The target is acylphosphatase from Cellvibrionaceae.

Target sequence: MEIKKGWVSGRVQGVGFRYFTQQTAESLGLEGYAKNLSDGRVEVLLSGPSSRITEAQQALTLGPELARVSSVEWMDVDAESAMAGFRIL

Starting nanobody, numbered sequentially along the chain: QVQLQESGGGLVQAGGSLRLSCAASGNIFSILDMGWYRQAPGKEREFVAGIDFDGTTNYADSVKGRFTISRDNAKNTVYLQMNSLKPEDTAVYYCAVLAFTVTNTRSPKVYWGQGTQVTVSS

Backbone model:
């Protein structure tokens, strides 16, 4: 069980990206959130088995049809394990 | 199914303004994200502006400060206010929506309009 936080850059707001992330995470049994940031990025938290997080990370590099992902940065985190479900913020 | 009807296109002189509208109708359960795209002759369709369900907006660099996207959720309509128009804004403008239908509330789809022509003369 791991927690990863990521920052997705590109055309990722207003194009269904947070919903795509939620559906991907839920299909993989992951918890966390997808949050629009004021600088145009989407912040993503993924919590669950490391193999499932890896699958989600791969899906997010492609994104949904209307999105154009230019880069994604990830880091390990420890303090946010109390999240229930997957939320859009 | 979902149908999109764009309106508001036309011919305008450089520096002028137009307001595009796109109304979604059909068996809509809910609309998530809405946006505008454009395609000039001989070019690929490009993103212009997007707005998600909570009102967060995103714009292509080429239109920032000149174009404003907005939505009216009660009317299932997205708008594009285009100011300070330039000849390079000439294109067919398409609206797109990401929506759930009443027959499939689990898997939303992208629906596209037929497009409306915007021509900006110099």
């Amino acid at each position: 069980m791991e927690i990863k936080k990521g920052w997705v850059s590109g055309r990722v707001q207003g194009v269904g990206f947070r919903y795509f992330t939620q559906q991907t995470a839920e299909s993989l049994g992951l918890e966390g959130y997808a949050k629009n940031l004021s600088d145009g990025r989407v912040e993503v938290l993924l919590s669950g088995p490391s193999s499932r997080i890896t699958e989600a990370q791969q899906a997010l590099t492609l994104g949904p049809e209307l999105a154009r992902v230019s880069s994604v940065e990830w880091m390990d985190v420890d303090a946010e394990s109390a999240m229930a479900g997957f939320r859009i913020l | 199914q979902v149908q999109l009807q764009e309106s508001g296109g036309g011919l305008v002189q450089a520096g002028g303004s137009l307001r595009l509208s796109c109304a979604a109708s059909g068996n809509i359960f809910s609309i998530l994200d809405m946006g505008w795209y454009r395609q000039a002759p001989g070019k690929e369709r490009e993103f212009v502006a997007g707005i998600d369900f909570d009102g967060t907006t995103n714009y292509a660099d080429s239109v920032k400060g000149r174009f404003t996207i907005s939505r009216d959720n009660a009317k299932n309509t997205v708008y594009l206010q285009m100011n300070s128009l330039k000849p390079e804004d000439t294109a067919v403008y398409y609206c797109a929506v990401l929506a759930f239908t009443v027959t499939n509330t689990r898997s939303p789809k992208v629906y596209w309009g037929q497009g409306t022509q915007v021509t900006v003369s110099s």

All structures and binding effects here are inferred by computation, not observed in experiments.

Problem: Is Asp33→Ser, in the binder's CDR1, predicted to be neutral for binding?

Solution: No, it is beneficial, and this mutant becomes the incumbent. Asp33 hydrogen-bonded to the backbone of target Val15 and Gly16; serine bonds to that of Gly14 instead. Binder Tyr37 and Ile51 gain hydrogen bonds to target Leu66 and Gly14, while binder Asp52 loses one to target Asn36. A smaller, uncharged residue may let the binder settle better against this loop.

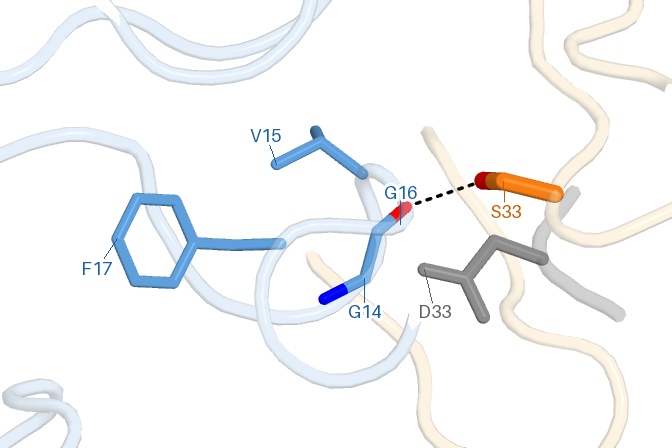
Asp33→Ser beside target Gly14 to Phe17, with the old side chain gray, the new one orange and target residues blue. Here and below, any dashes link polar atoms that lie close in one sampled model; only those that persist from model to model count as bonds in the text.

Problem: How does predicted binding shift, if at all, with Asp52→Gln in CDR2?

Solution: Sharply downward. In the incumbent, Asp52 hydrogen-bonds to the backbone of target Gly14, Val15 and Gly16 and forms a salt bridge with target Arg18. Glutamine is longer and uncharged, probably suiting neither role, and no reliable pose emerges.

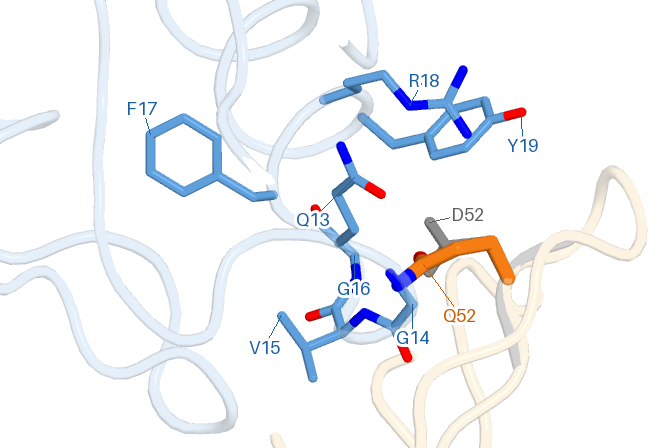
Asp52→Gln overlaid on the earlier pose, near target Gln13 to Tyr19.

Problem: What does Ile51→Val, in CDR2, do to predicted affinity?

Solution: It leaves it about the same, so Ile51 stays. Both residues bond to target Gly14 backbone to backbone, a contact that a shorter side chain need not disturb.

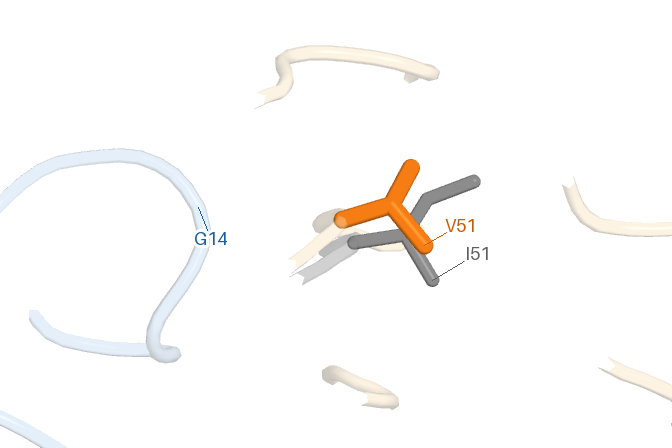
Ile51→Val beside target Gly14.

Problem: With Asp52→Ala, would you expect a stronger or weaker binder?

Solution: Much weaker, with no dependable pose. Alanine is too small to crowd the site, so the likely cause is losing the carboxylate that engaged the target's loop backbone and Arg18.

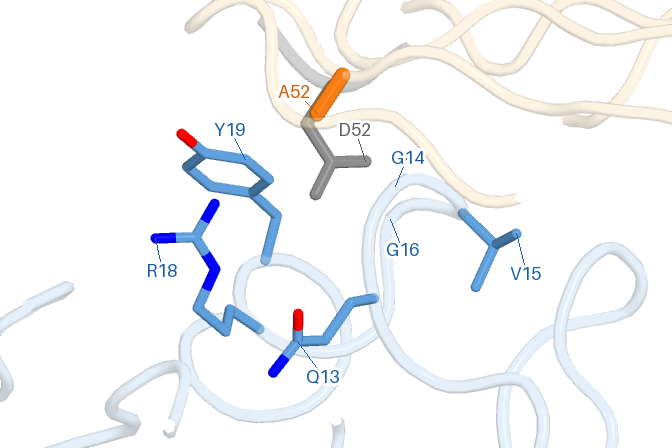
Asp52→Ala near target Gln13 to Gly16, Arg18 and Tyr19.

Problem: Good or bad for predicted binding: Asp52→His?

Solution: Very bad, and the mutant cannot be placed with confidence. Histidine can form hydrogen bonds, but its ring is bulkier and offers target Arg18 no negative charge. Polarity alone seems insufficient.

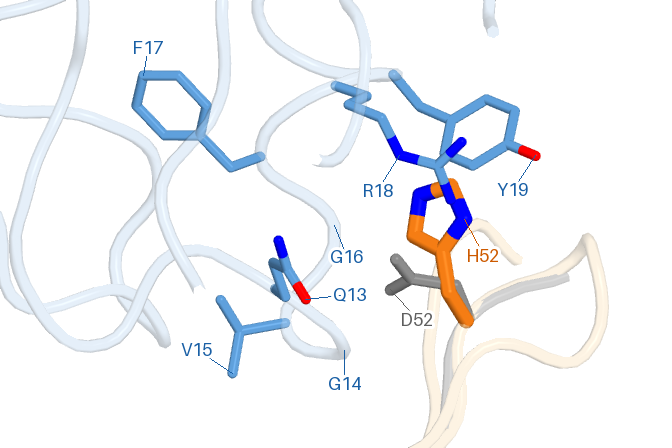
Asp52→His overlaid on the earlier pose, near target Gln13 to Tyr19.

Problem: Are Ser33→Asp and Phe53→Val, in CDR1 and CDR2, together predicted to be neutral?

Solution: No, they are detrimental. Asp33 bonds to target Val15 and Gly16 again, but binder Tyr37, Ile51 and Asp52 each lose a hydrogen bond to the target's backbone, though Asp52 regains target Asn36. Phe53 only grazed target Tyr19, and valine makes no lasting contact. The return of Asp33 is a plausible cause, but this pair cannot separate the two effects.

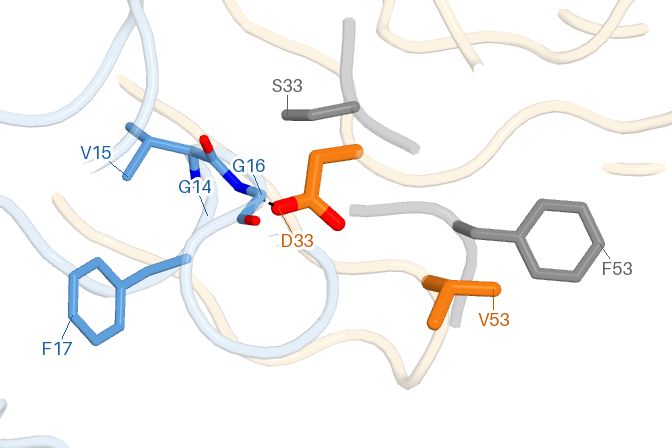
The Ser33→Asp, Phe53→Val mutant near target Gly14 to Phe17.

Problem: Which way does predicted binding move with Asp54→Ala in CDR2?

Solution: Downward. Asp54 made a second salt bridge to target Arg18, which alanine merely brushes. Binder Ser33 and Asp52 also lose their bonds to target Gly14, and new packing elsewhere does not compensate. Arg18 appears to favor two acidic partners.

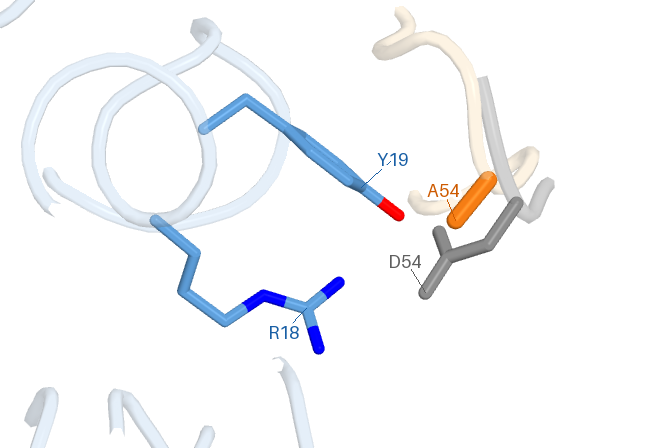
Asp54→Ala beside target Arg18 and Tyr19.

Problem: What is Asp52→Leu expected to do to affinity?

Solution: Reduce it greatly, leaving no convincing pose. Leucine branches like aspartate, but its hydrocarbon tip can neither bond to the target's loop nor pair with its Arg18. Similar shape is evidently not enough.

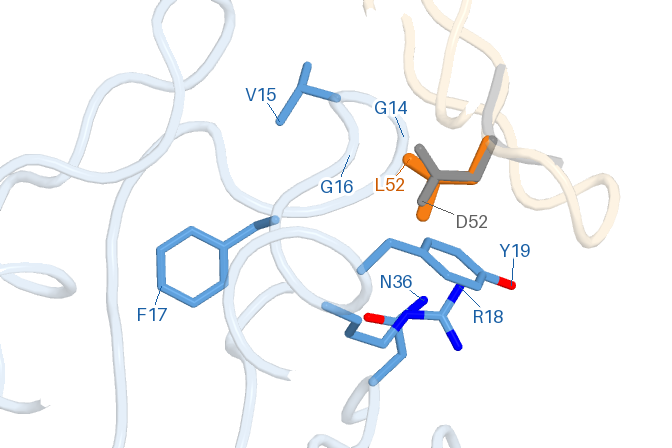
Asp52→Leu overlaid on the earlier pose, near target Gly14 to Tyr19 and Asn36.

Problem: Would Ser33→Gln with Asp52→Phe give a stronger or weaker binder in the model?

Solution: Far weaker, with no trustworthy pose. Both mutations add bulk where small polar residues bonded to the target's Gly14 loop. Losing Asp52 could explain this alone, so little can be concluded about Gln33.

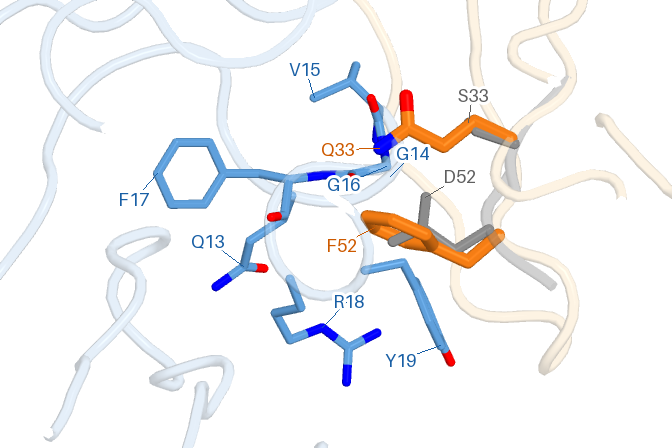
Ser33→Gln and Asp52→Phe overlaid on the earlier pose, near target Gln13 to Tyr19.

Problem: Does Ser33→Ile help or hurt predicted binding?

Solution: It hurts. Isoleucine packs against target Gly14, Val15, Gly16 and Leu66, but gives up serine's hydrogen bond, and binder Asp52 loses all three of its bonds to that loop. A new bond from binder Trp112 to target Glu65 does not make up for this. The added bulk may push the loop away from Asp52.

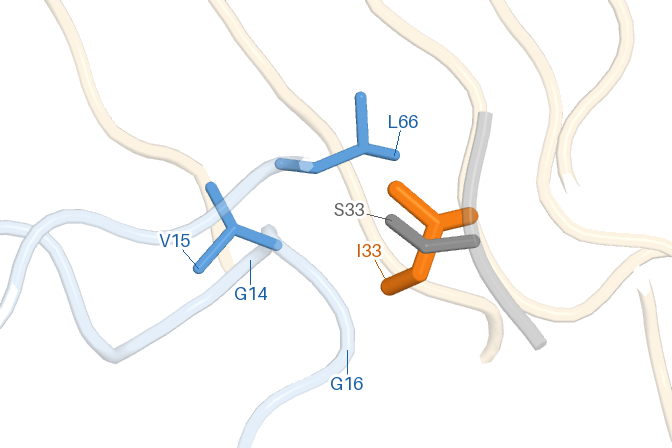
Ser33→Ile beside target Gly14, Val15, Gly16 and Leu66.

Problem: Is Ser33→Asp combined with Val110→Thr, in CDR3, computed to be neutral?

Solution: No, it is detrimental. Thr110 keeps valine's packing against target Glu65 and Leu66 and adds a hydrogen bond to Glu65. Asp33 resumes its old bonds, while binder Tyr37 and Ile51 again lose theirs to the target's backbone. That repeated pattern casts suspicion on Asp33.

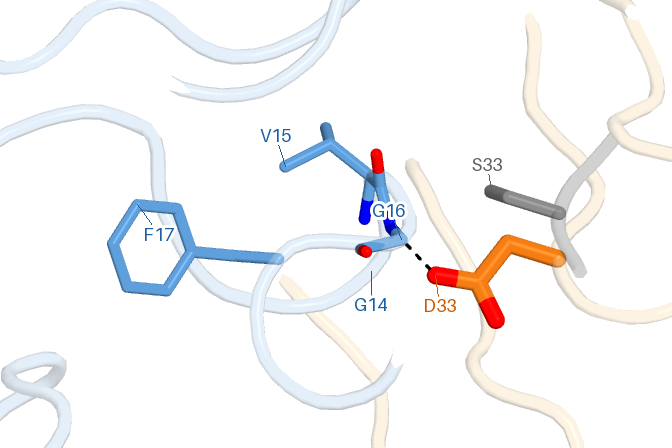
Ser33→Asp beside target Gly14 to Phe17.

Problem: How does predicted binding shift with Val110→Thr alone?

Solution: Upward, making this mutant the incumbent and pointing to Asp33 as the previous pair's liability. Threonine packs against target Glu65 and Leu66 as valine did, this time without a hydrogen bond, while binder Ser33 gains one to the backbone of target Gly16. A polar group may sit more comfortably beside glutamate, but the local contacts do not explain the gain.

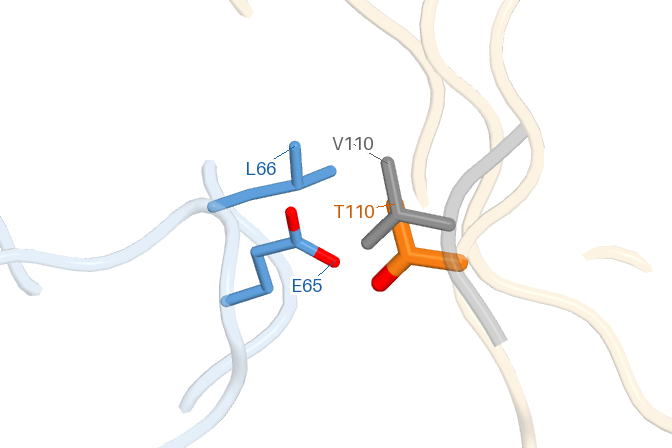
Val110→Thr beside target Glu65 and Leu66.

Problem: What does Thr105→Arg, in CDR3, do to computed affinity?

Solution: It leaves it essentially alone, and Thr105 stays. Threonine only skimmed target Gln23, and arginine finds no consistent partner, suggesting a position at the fringe of the interface.

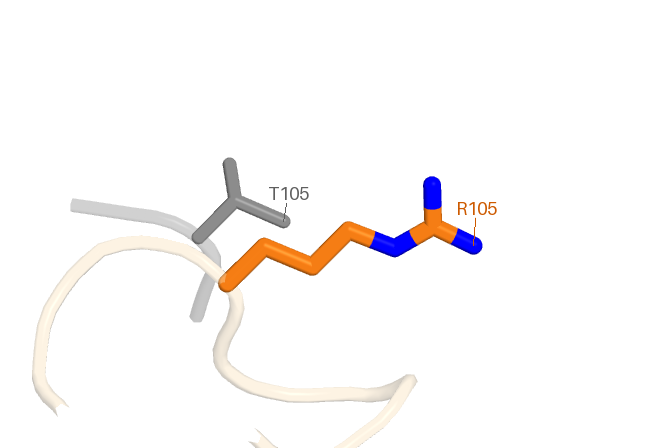
Thr105→Arg, with no target residue close enough to draw.

Problem: With Phe53→Arg in CDR2 and Pro108→Phe in CDR3, is the predicted binder stronger or weaker?

Solution: Stronger, and both mutations enter the incumbent. Pro108 packed against target Gln23 alone; phenylalanine lies against Tyr19, Phe20 and Gln23 on the target's helix, and its backbone hydrogen-bonds to Gln23. Arg53 retains little of Phe53's packing on target Tyr19, and binder Thr56 gains a bond to target Asn36. Aromatic packing is an attractive explanation, but neither mutation is tested alone.

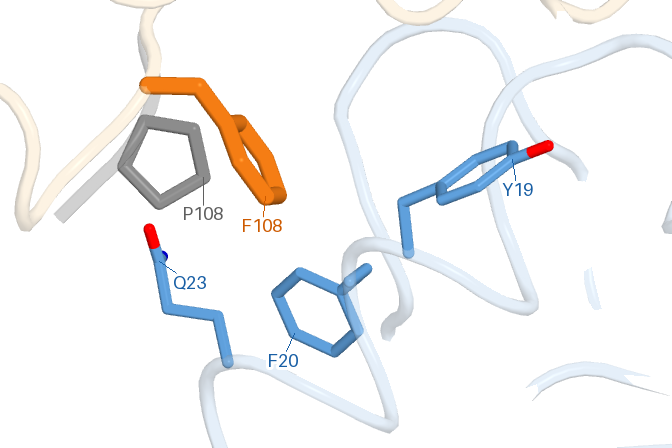
Pro108→Phe beside target Tyr19, Phe20 and Gln23.

Problem: Good or bad for modelled binding: Phe100→Tyr with Ser107→Thr, both in CDR3?

Solution: Neither, so the incumbent stands. Both positions make only glancing contact with target Gln23 before and after, so the added hydroxyl and methyl probably have little to engage.

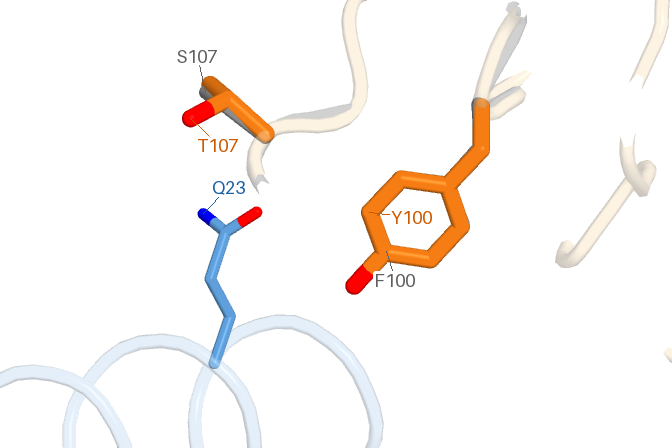
Phe100→Tyr and Ser107→Thr near target Gln23.

Problem: Is Thr56→Ile, in CDR2, predicted to be neutral?

Solution: No, it is strongly detrimental, and Thr56 stays. Threonine hydrogen-bonded to target Asn36, whereas isoleucine has no hydroxyl and only brushes target Gln13, Gly14 and Asn36. Binder Ser33 also loses its bond to target Gly16, suggesting that the larger, nonpolar residue unsettles the neighboring network.

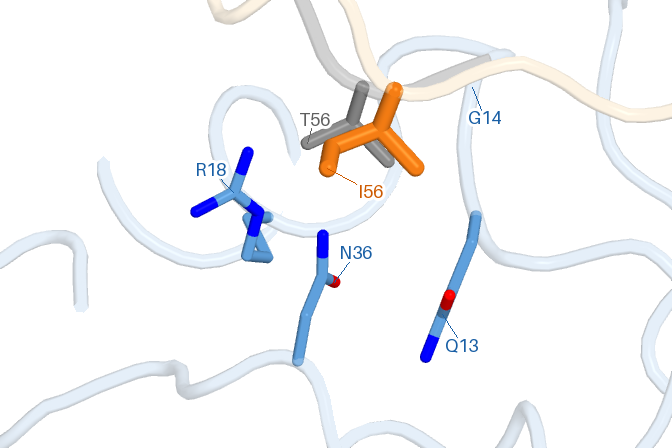
Thr56→Ile near target Gln13, Gly14, Arg18 and Asn36.

The best design carries Asp33→Ser, Phe53→Arg, Pro108→Phe and Val110→Thr. It is predicted to bind far better than the starting nanobody, with a confidently modelled interface.

Final sequence: QVQLQESGGGLVQAGGSLRLSCAASGNIFSILSMGWYRQAPGKEREFVAGIDRDGTTNYADSVKGRFTISRDNAKNTVYLQMNSLKPEDTAVYYCAVLAFTVTNTRSFKTYWGQGTQVTVSS

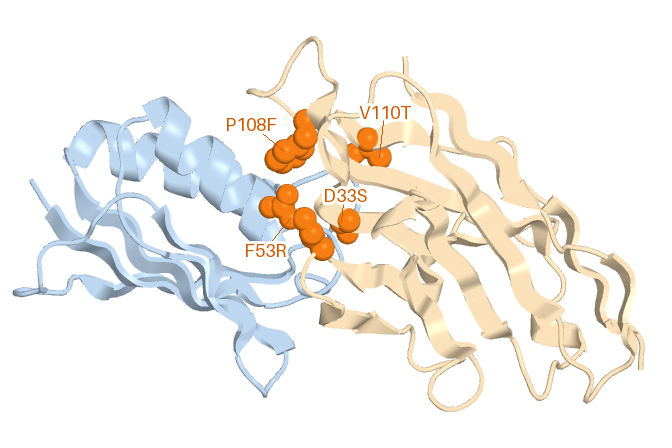
The final complex, with the target pale blue, the binder pale orange and the side chains that differ from the start as orange spheres.

Against this target, the predictions favor a compact polar network around its Gly14 to Gly16 loop and Arg18. Binder Asp52 is central, supplying a short acidic side chain for both backbone and arginine. It is supported by a second acid at binder position 54, a small neutral serine at 33 and a threonine at 56 that reaches target Asn36.

Around that core, the favored design sets binder Phe108 against the target's Tyr19, Phe20 and Gln23, though its benefit is seen only together with Arg53. It covers target Leu66 with binder Tyr37, Thr110 and Trp112, with threonine preferred over valine at 110. The substitutions tried at binder positions 51, 100, 105 and 107 make little difference. The predictions argue against replacing Asp52, removing the charge at 54, placing aspartate or isoleucine at 33, and trading the hydroxyl at 56 for hydrophobic bulk.